Researcher: This site on FliT, a flagellar protein from Paenibacillus, poses a mixed chemical problem: its helices present acidic, neutral polar and greasy side chains close together, and a nanobody must accommodate them all. Numbering is sequential along each chain.

The target is MDNVIDQLEEITQSIMVSLSHSSFEDLENFVEERQRIIDHINHLKLEKPITSEQFIRLQEILKCDPLILDKMLELKNEASNWLQQRGQAKVRSHAYEMVYTPDSILMDKKN

The starting nanobody is QVQLQESGGGLVQAGGSLRLSCAASGNTSRNKATGWYRQAPGKEREFVAAILYRDRINYADSVKGRFTISRDNAKNTVYLQMNSLKPEDTAVYYCASGLFRYWGQGTQVTVSS

Here is the predicted structure of the unmutated complex.
Amino acid sequence: MDNVIDQLEEITQSIMVSLSHSSFEDLENFVEERQRIIDHINHLKLEKPITSEQFIRLQEILKCDPLILDKMLELKNEASNWLQQRGQAKVRSHAYEMVYTPDSILMDKKN
Amino acid sequence: QVQLQESGGGLVQAGGSLRLSCAASGNTSRNKATGWYRQAPGKEREFVAAILYRDRINYADSVKGRFTISRDNAKNTVYLQMNSLKPEDTAVYYCASGLFRYWGQGTQVTVSS
């Protein structure tokens, strides 16, 4: 469990440090890797409950989500403005929606 | 919490070199990534370089080939070696942890022509 939380922390800190320099492709790659790690964490939780220390650690990592969301929205708006000037199609938004389903980790400590 | 302190700034002639240091203290075992930013007077803060997990490195295009970022984990210190300095590199340089909302106090770099 701790090594998988380390992986989540590593990719999260990496995107955060370079966030102002990140392209939309960088953010899409981050979202895909983040989801694979979250799925792995959820699988390990079936074998052994997470500890209180692991839960707190995950909460702190996931506090970065609003800042990452703000950057994704910024890039989406820039792409939409560019396309509007050219009279063209919608911005790809699937990665944005995937980033904001972290509740499965925290909700499974339920109740 | 990680606390950061920059050092190594100063006045240098164009073509010269400086090495900046970013010393980390506190809960440094959780610090997986460190970046350098700079801000010139009247300009927005801009990305310079970052060293990430597994020593992956990113540079801004304006500094590629001139600046080198490195890490000494034993000292909890990240370095920015700046070579071939230009007057446009003049700025306050800040380091940031993986949560870049936490900045050091900055160190002034002034490159004279």

Modeller: Every structure, gain, loss and neutral effect here is a computational estimate, not a measurement. Initially, the binder's R30, K32 and A33 make backbone hydrogen bonds to target Q13. Its L52 and Y53 lie against target S14, while L99 and F100 meet target C64 and M16. Substitutions always refer to the binder.

Researcher: Is N31→A/A50→P/R101→K harmful or helpful?

Modeller: Very harmful, the prediction suggests, with no reliable pose. N31 only grazed target Q13, A50 grazed V17 and S18, and R101 had no steady partner. Contacts explain little, though proline may distort the strand entering CDR2.

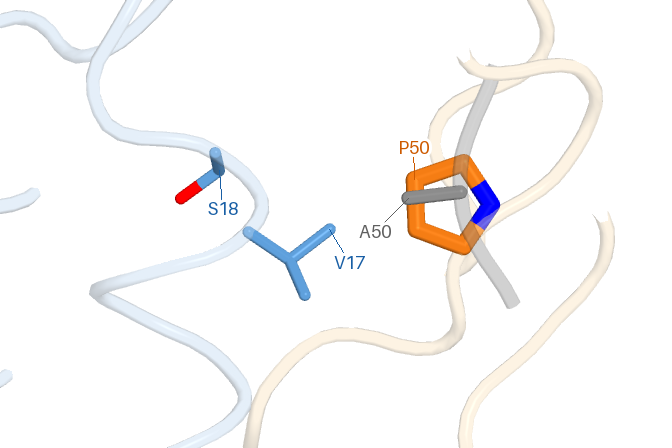
A50→P near target V17 and S18, with old side chains gray, new ones orange and target residues blue. Dashes in these pictures mark polar contacts in a single prediction; the text goes by what most predictions agree on, which may be fewer bonds.

Researcher: Does T34→D/Y53→F/Y59→D weaken the interaction?

Modeller: Yes, sharply in the model, leaving the placement uncertain. Y53 lay against target E10 and S14, while T34 and Y59 skimmed V17 and H21. Added acids may suit this acidic helix poorly, but the substitutions cannot be separated.

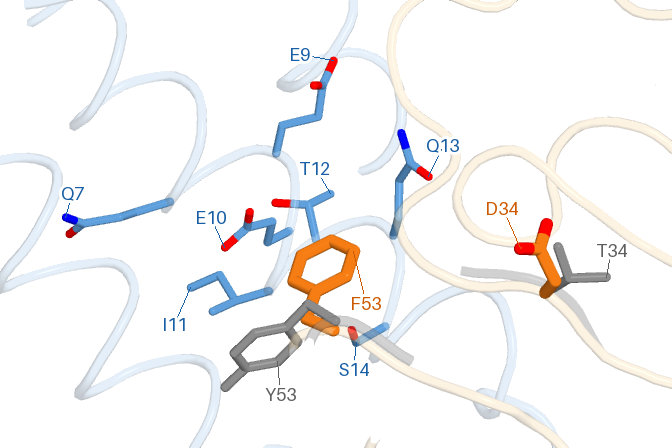
Y53→F and T34→D overlaid on the earlier pose, with target Q7 and E9 through S14.

Researcher: Is A96→Q likely to strengthen binding?

Modeller: Yes, likely, and it carries forward. Alanine had no steady contact, whereas the longer glutamine just reaches target M16 and V17. The binder's R30 also trades packing against target R57 for a salt bridge with E60, so the benefit may be indirect.

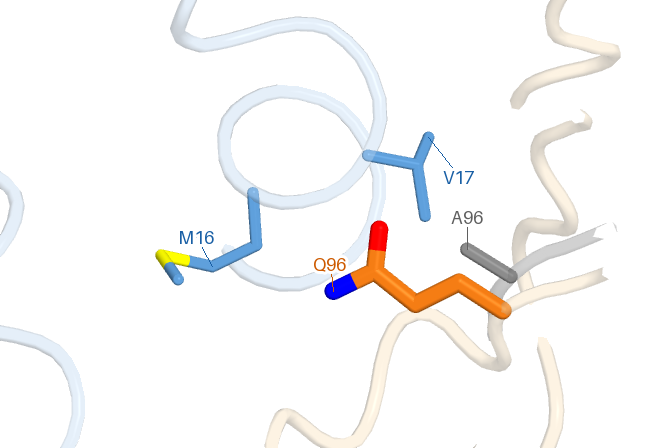
A96→Q beside target M16 and V17.

Researcher: What's the effect of L52→H/L99→I?

Modeller: Positive, as predicted, and both join the best design so far. H52 keeps leucine's contact with target S14 and adds a hydrogen bond, which leucine's side chain cannot make. I99 touches target Q13 more lightly than L99. The new bond is a plausible cause, though not isolated.

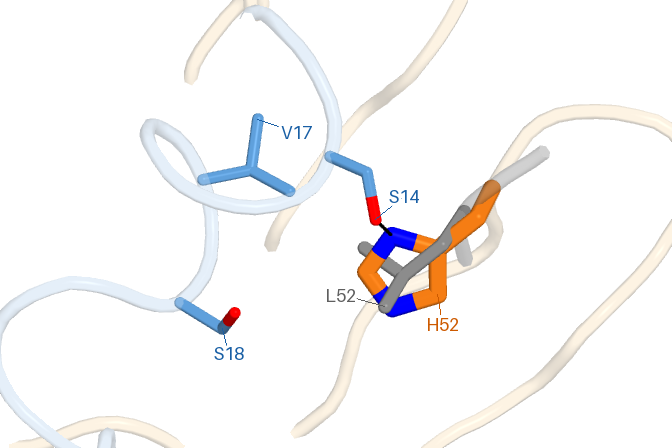
L52→H beside target S14, V17 and S18.

Researcher: Assess whether A33→P/T34→Y gains or loses affinity.

Modeller: It likely loses a great deal. P33 adds contact with target S14, but proline has no backbone NH, and the hydrogen bond to Q13 disappears. Y34 only skims target V17, as threonine did. The binder's R30 loses its Q13 bond and E60 salt bridge, and a new bond from Y53 to Q13 apparently cannot compensate.

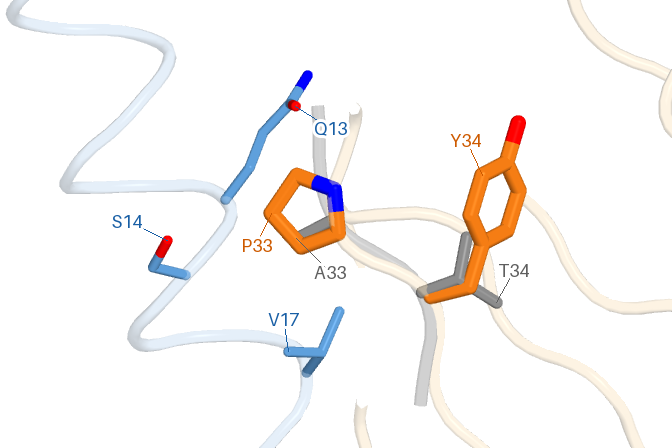
A33→P and T34→Y with target Q13, S14 and V17.

Researcher: Is N31→H/A33→S/R56→E harmful or helpful?

Modeller: Helpful, by the prediction, so all are kept. Serine, nearly as small as alanine, preserves the backbone bond to target Q13 and the contact with V17. Position 31 still grazes Q13, and 56 stays clear. Elsewhere, the binder's H52 swaps packing for a bond to target S14's backbone, I99 gains E9 and T12, and K32 loses some packing. The interface seems to resettle, with no single substitution clearly responsible.

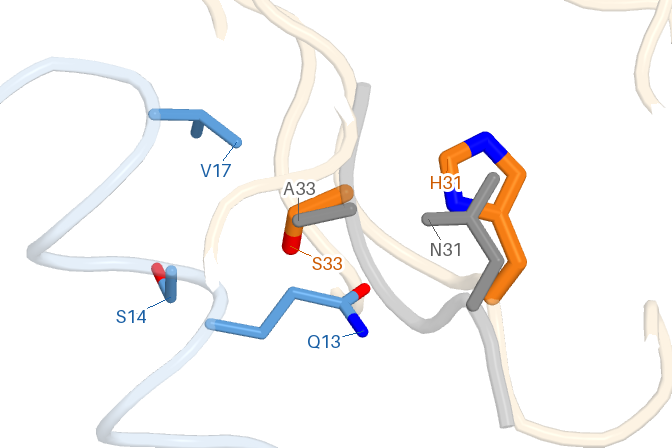
A33→S and N31→H with target Q13, S14 and V17.

Researcher: Does R30→K/G35→T/R101→K weaken the interaction?

Modeller: Yes, severely in the prediction, and no dependable pose emerges. By now R30 forms a salt bridge with target E9, and R101 rests against M16 and L67. Lysine keeps their charge but lacks the flat guanidinium group. Threonine might also crowd target V17, which G35 just touches.

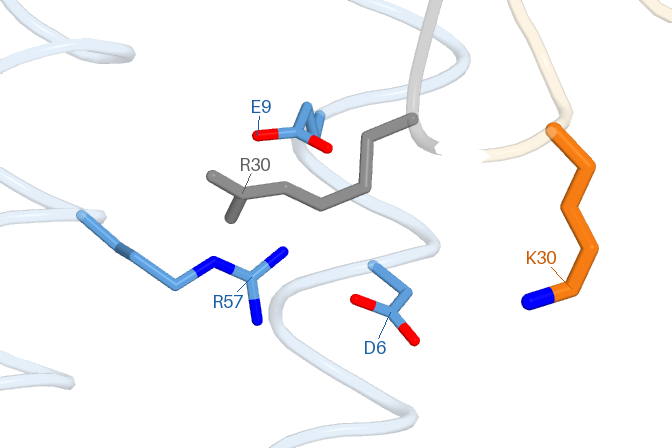
R30→K overlaid on the earlier pose, with target D6, E9 and R57.

Researcher: Is T34→M/G35→K/R101→K likely to strengthen binding?

Modeller: No, it probably weakens it greatly, and the docking is unresolved. T34 and G35 sat at the edge of target V17, where long side chains may not fit. R101→K recurs, but always in company, so its own cost is unknown.

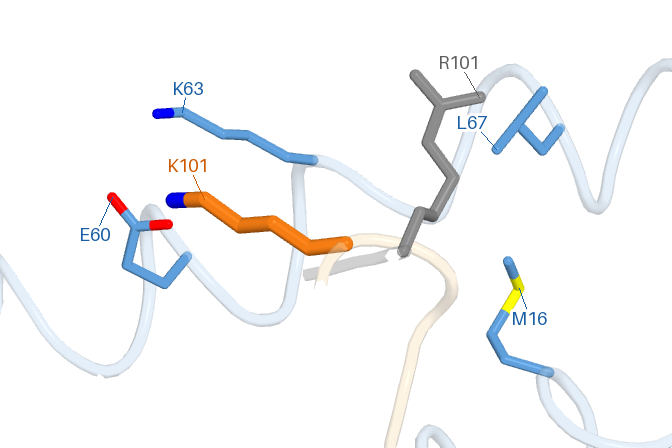
R101→K overlaid on the earlier pose, with target M16, E60, K63 and L67.

Researcher: What's the effect of S33→F/S97→P?

Modeller: Negative, strongly so in the model, with no trustworthy pose. S33 fitted against target Q13 and V17, which S97 merely brushed. A phenyl ring could push CDR1 away, or proline could reshape CDR3.

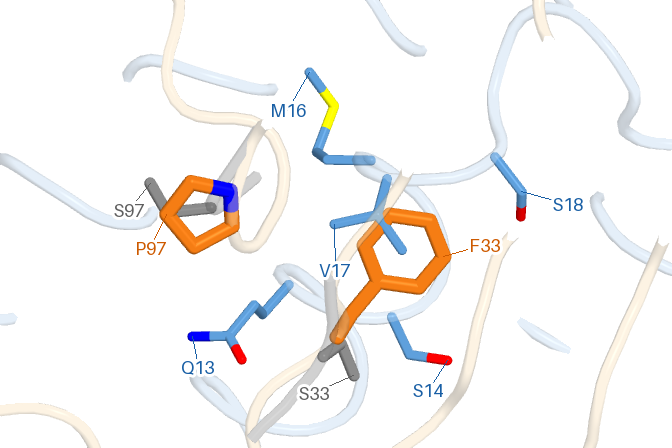
S33→F and S97→P overlaid on the earlier pose, with target Q13, S14 and M16 through S18.

Researcher: Would S33→H/G35→F/I99→T gain or lose affinity?

Modeller: It likely loses heavily, and cannot be placed with confidence. Rings replace small residues beside target V17. Meanwhile, polar threonine replaces an isoleucine nestled among target E9, T12, Q13, I61 and C64. Crowding and lost hydrophobic contact are both plausible.

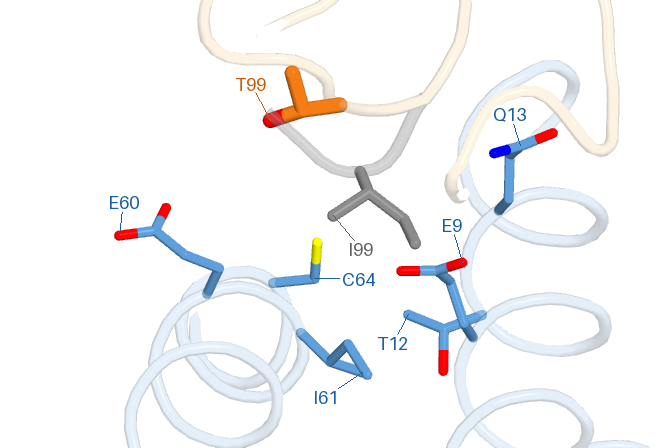
I99→T overlaid on the earlier pose, with target E9, T12, Q13, E60, I61 and C64.

Researcher: Is R30→V/S97→D harmful or helpful?

Modeller: Very harmful, the model indicates. V30 keeps the backbone bond to target Q13 but gives up the E9 salt bridge. D97 gains a bond to Q13, while the binder's K32 loses its own and I99 leaves target C64. Removing a positive charge and adding a negative one probably suits this acidic patch badly.

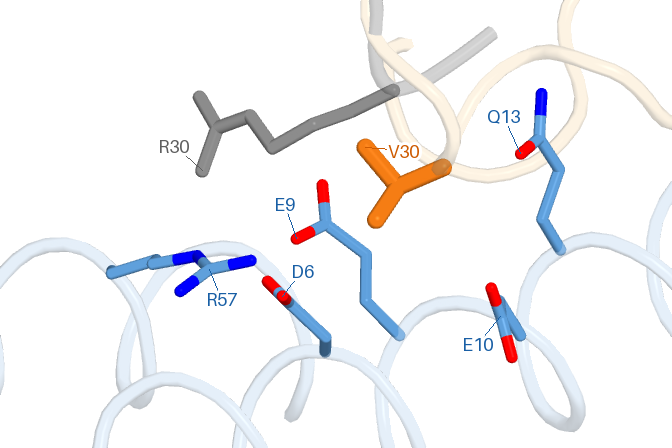
R30→V with target D6, E9, E10, Q13 and R57.

Researcher: Does S97→P weaken the interaction?

Modeller: No, the predicted interaction is essentially unaffected, and the best design so far stands. Proline still brushes target V17, though no longer Q13, and the binder's H52 regains packing against S14. This points to phenylalanine as the trouble in S33→F/S97→P.

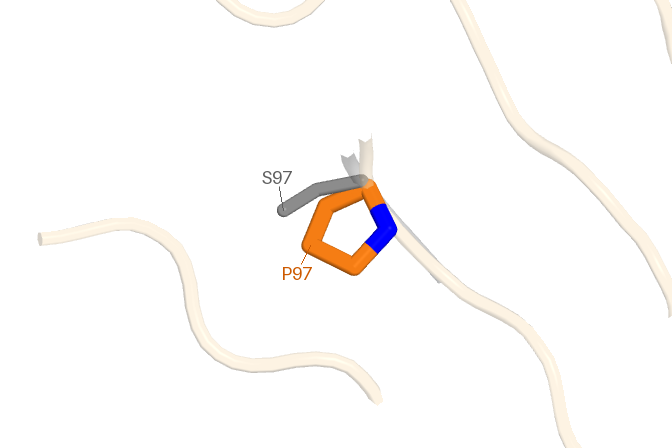
S97→P, with no target residue near enough to draw.

Researcher: Is A50→M/I99→Q likely to strengthen binding?

Modeller: No, it probably weakens it considerably, and no convincing pose remains. Methionine adds bulk where alanine skimmed target V17 and S18. Glutamine brings a polar amide toward target I61 and C64, where hydrocarbon sat. Either could be responsible.

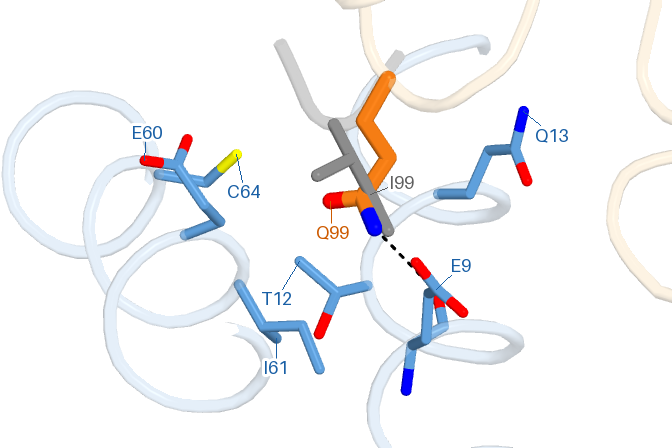
I99→Q overlaid on the earlier pose, with target E9, T12, Q13, E60, I61 and C64.

Researcher: What's the effect of R30→Y/I99→P?

Modeller: Negative, according to the prediction. Y30 touches target E9 without pairing with its charge, and P99 retains only Q13 and I61. Binder residues 30, 32 and 33 lose their backbone bonds to Q13, and a new one from S29 seems insufficient.

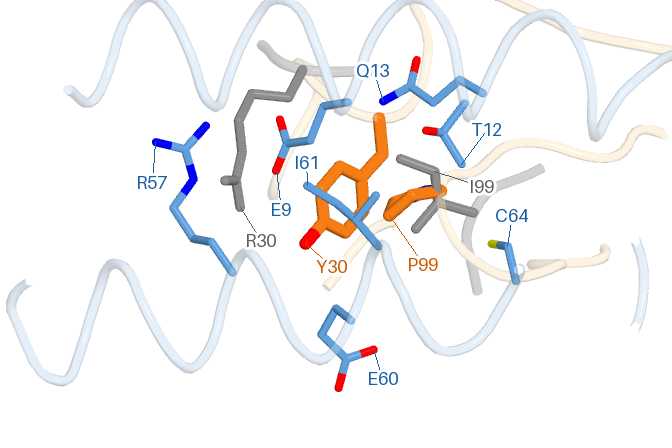
I99→P and R30→Y with target E9, T12, Q13, R57, E60, I61 and C64.

Researcher: Assess whether S97→P/F100→P gains or loses affinity.

Modeller: It likely gains, and both carry forward. Position 97 still brushes target Q13 and V17. F100 lay against target E60, which P100 hardly reaches, and I99 loses E9. Since S97→P alone was neutral, F100→P seems responsible, at least alongside it. Contacts do not explain the gain, though prolines may stiffen CDR3 favorably.

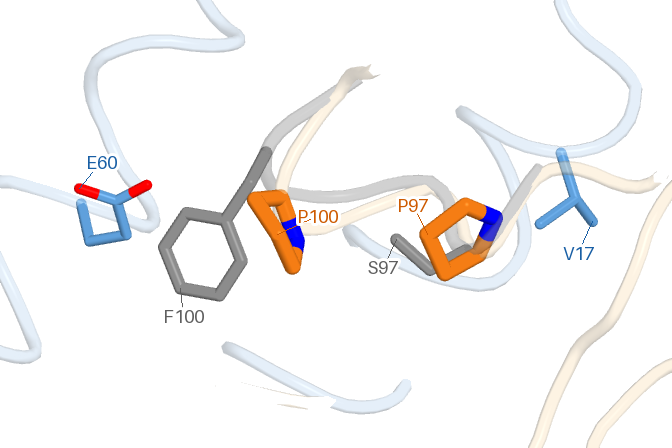
S97→P and F100→P with target V17 and E60.

Researcher: Is I99→V harmful or helpful?

Modeller: Neither, the prediction suggests, so isoleucine stays. The shorter valine holds target T12, Q13 and I61 but misses C64, and the binder's S33 loses its Q13 bond. A branched hydrophobic side chain apparently suffices without the extra reach.

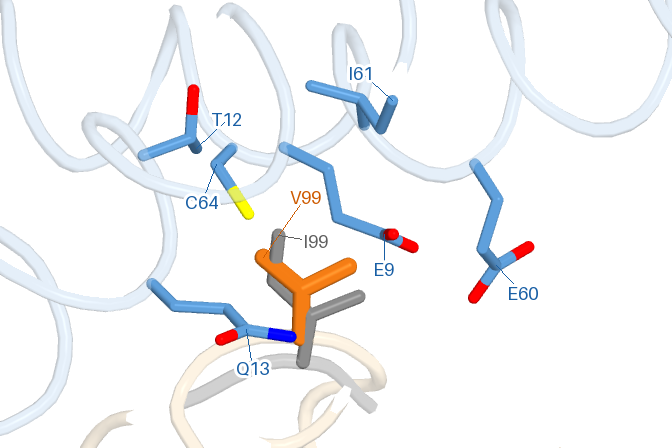
I99→V with target E9, T12, Q13, E60, I61 and C64.

Researcher: Does R30→W/S33→D/P100→V weaken the interaction?

Modeller: Yes, drastically in the model, leaving no credible pose. Tryptophan cannot form R30's salt bridge with target E9, aspartate puts charge against Q13 and V17, and valine frees the backbone near E60. Their separate costs are unknown.

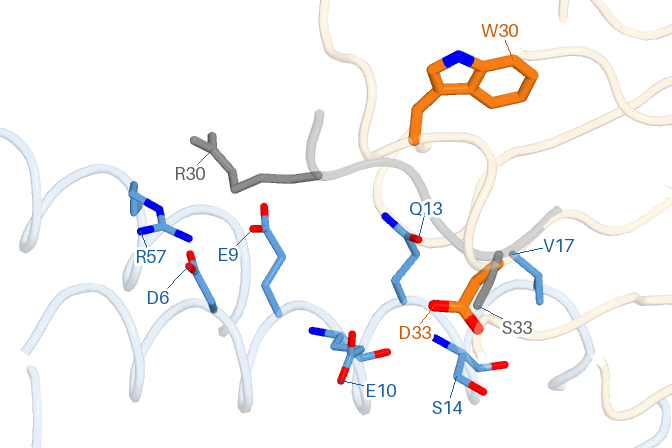
R30→W and S33→D overlaid on the earlier pose, with target D6, E9, E10, Q13, S14, V17 and R57.

Researcher: Which design is best overall, and what does this target want?

Modeller: The best combines N31→H/A33→S/L52→H/R56→E/A96→Q/S97→P/L99→I/F100→P. It is predicted to be far better than the start, with a confidently modelled interface.

Its sequence is QVQLQESGGGLVQAGGSLRLSCAASGNTSRHKSTGWYRQAPGKEREFVAAIHYRDEINYADSVKGRFTISRDNAKNTVYLQMNSLKPEDTAVYYCQPGIPRYWGQGTQVTVSS

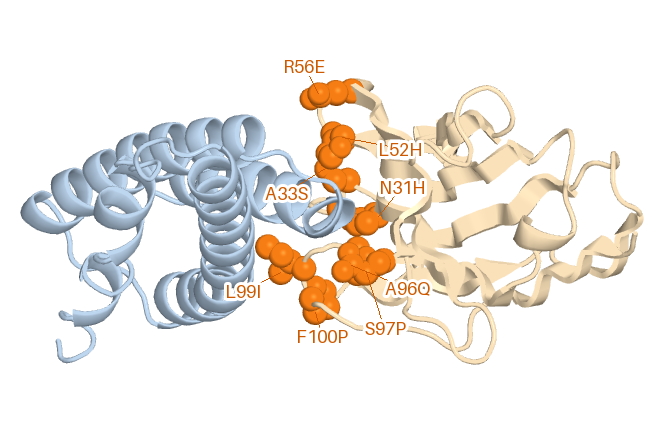
The final complex, target pale blue and binder pale orange, with side chains that differ from the start as orange spheres.

Modeller: The predictions favor a CDR1 backbone that hydrogen-bonds to target Q13 through positions 30, 32 and 33, with a small side chain at 33. The binder's R30 and K32 supply positive charge for target E9 and E10, even though R30 sits near target R57. H52 offers hydrogen bonds to target S14, while aromatic Y53 covers target E10 and I11. Framework Y37 and F47 meet target V17, S18 and H21.

In CDR3, they favor glutamine at 96, prolines at 97 and 100, and isoleucine or valine at 99 against target T12 and I61, with R101 lying along target M16 and L67.

They disfavor variants that replace R30 or R101, put a ring or acid at 33, alter 34, 35 or 50 beside target V17, or make 99 polar. Those substitutions always came in combinations, so each warning is an inference.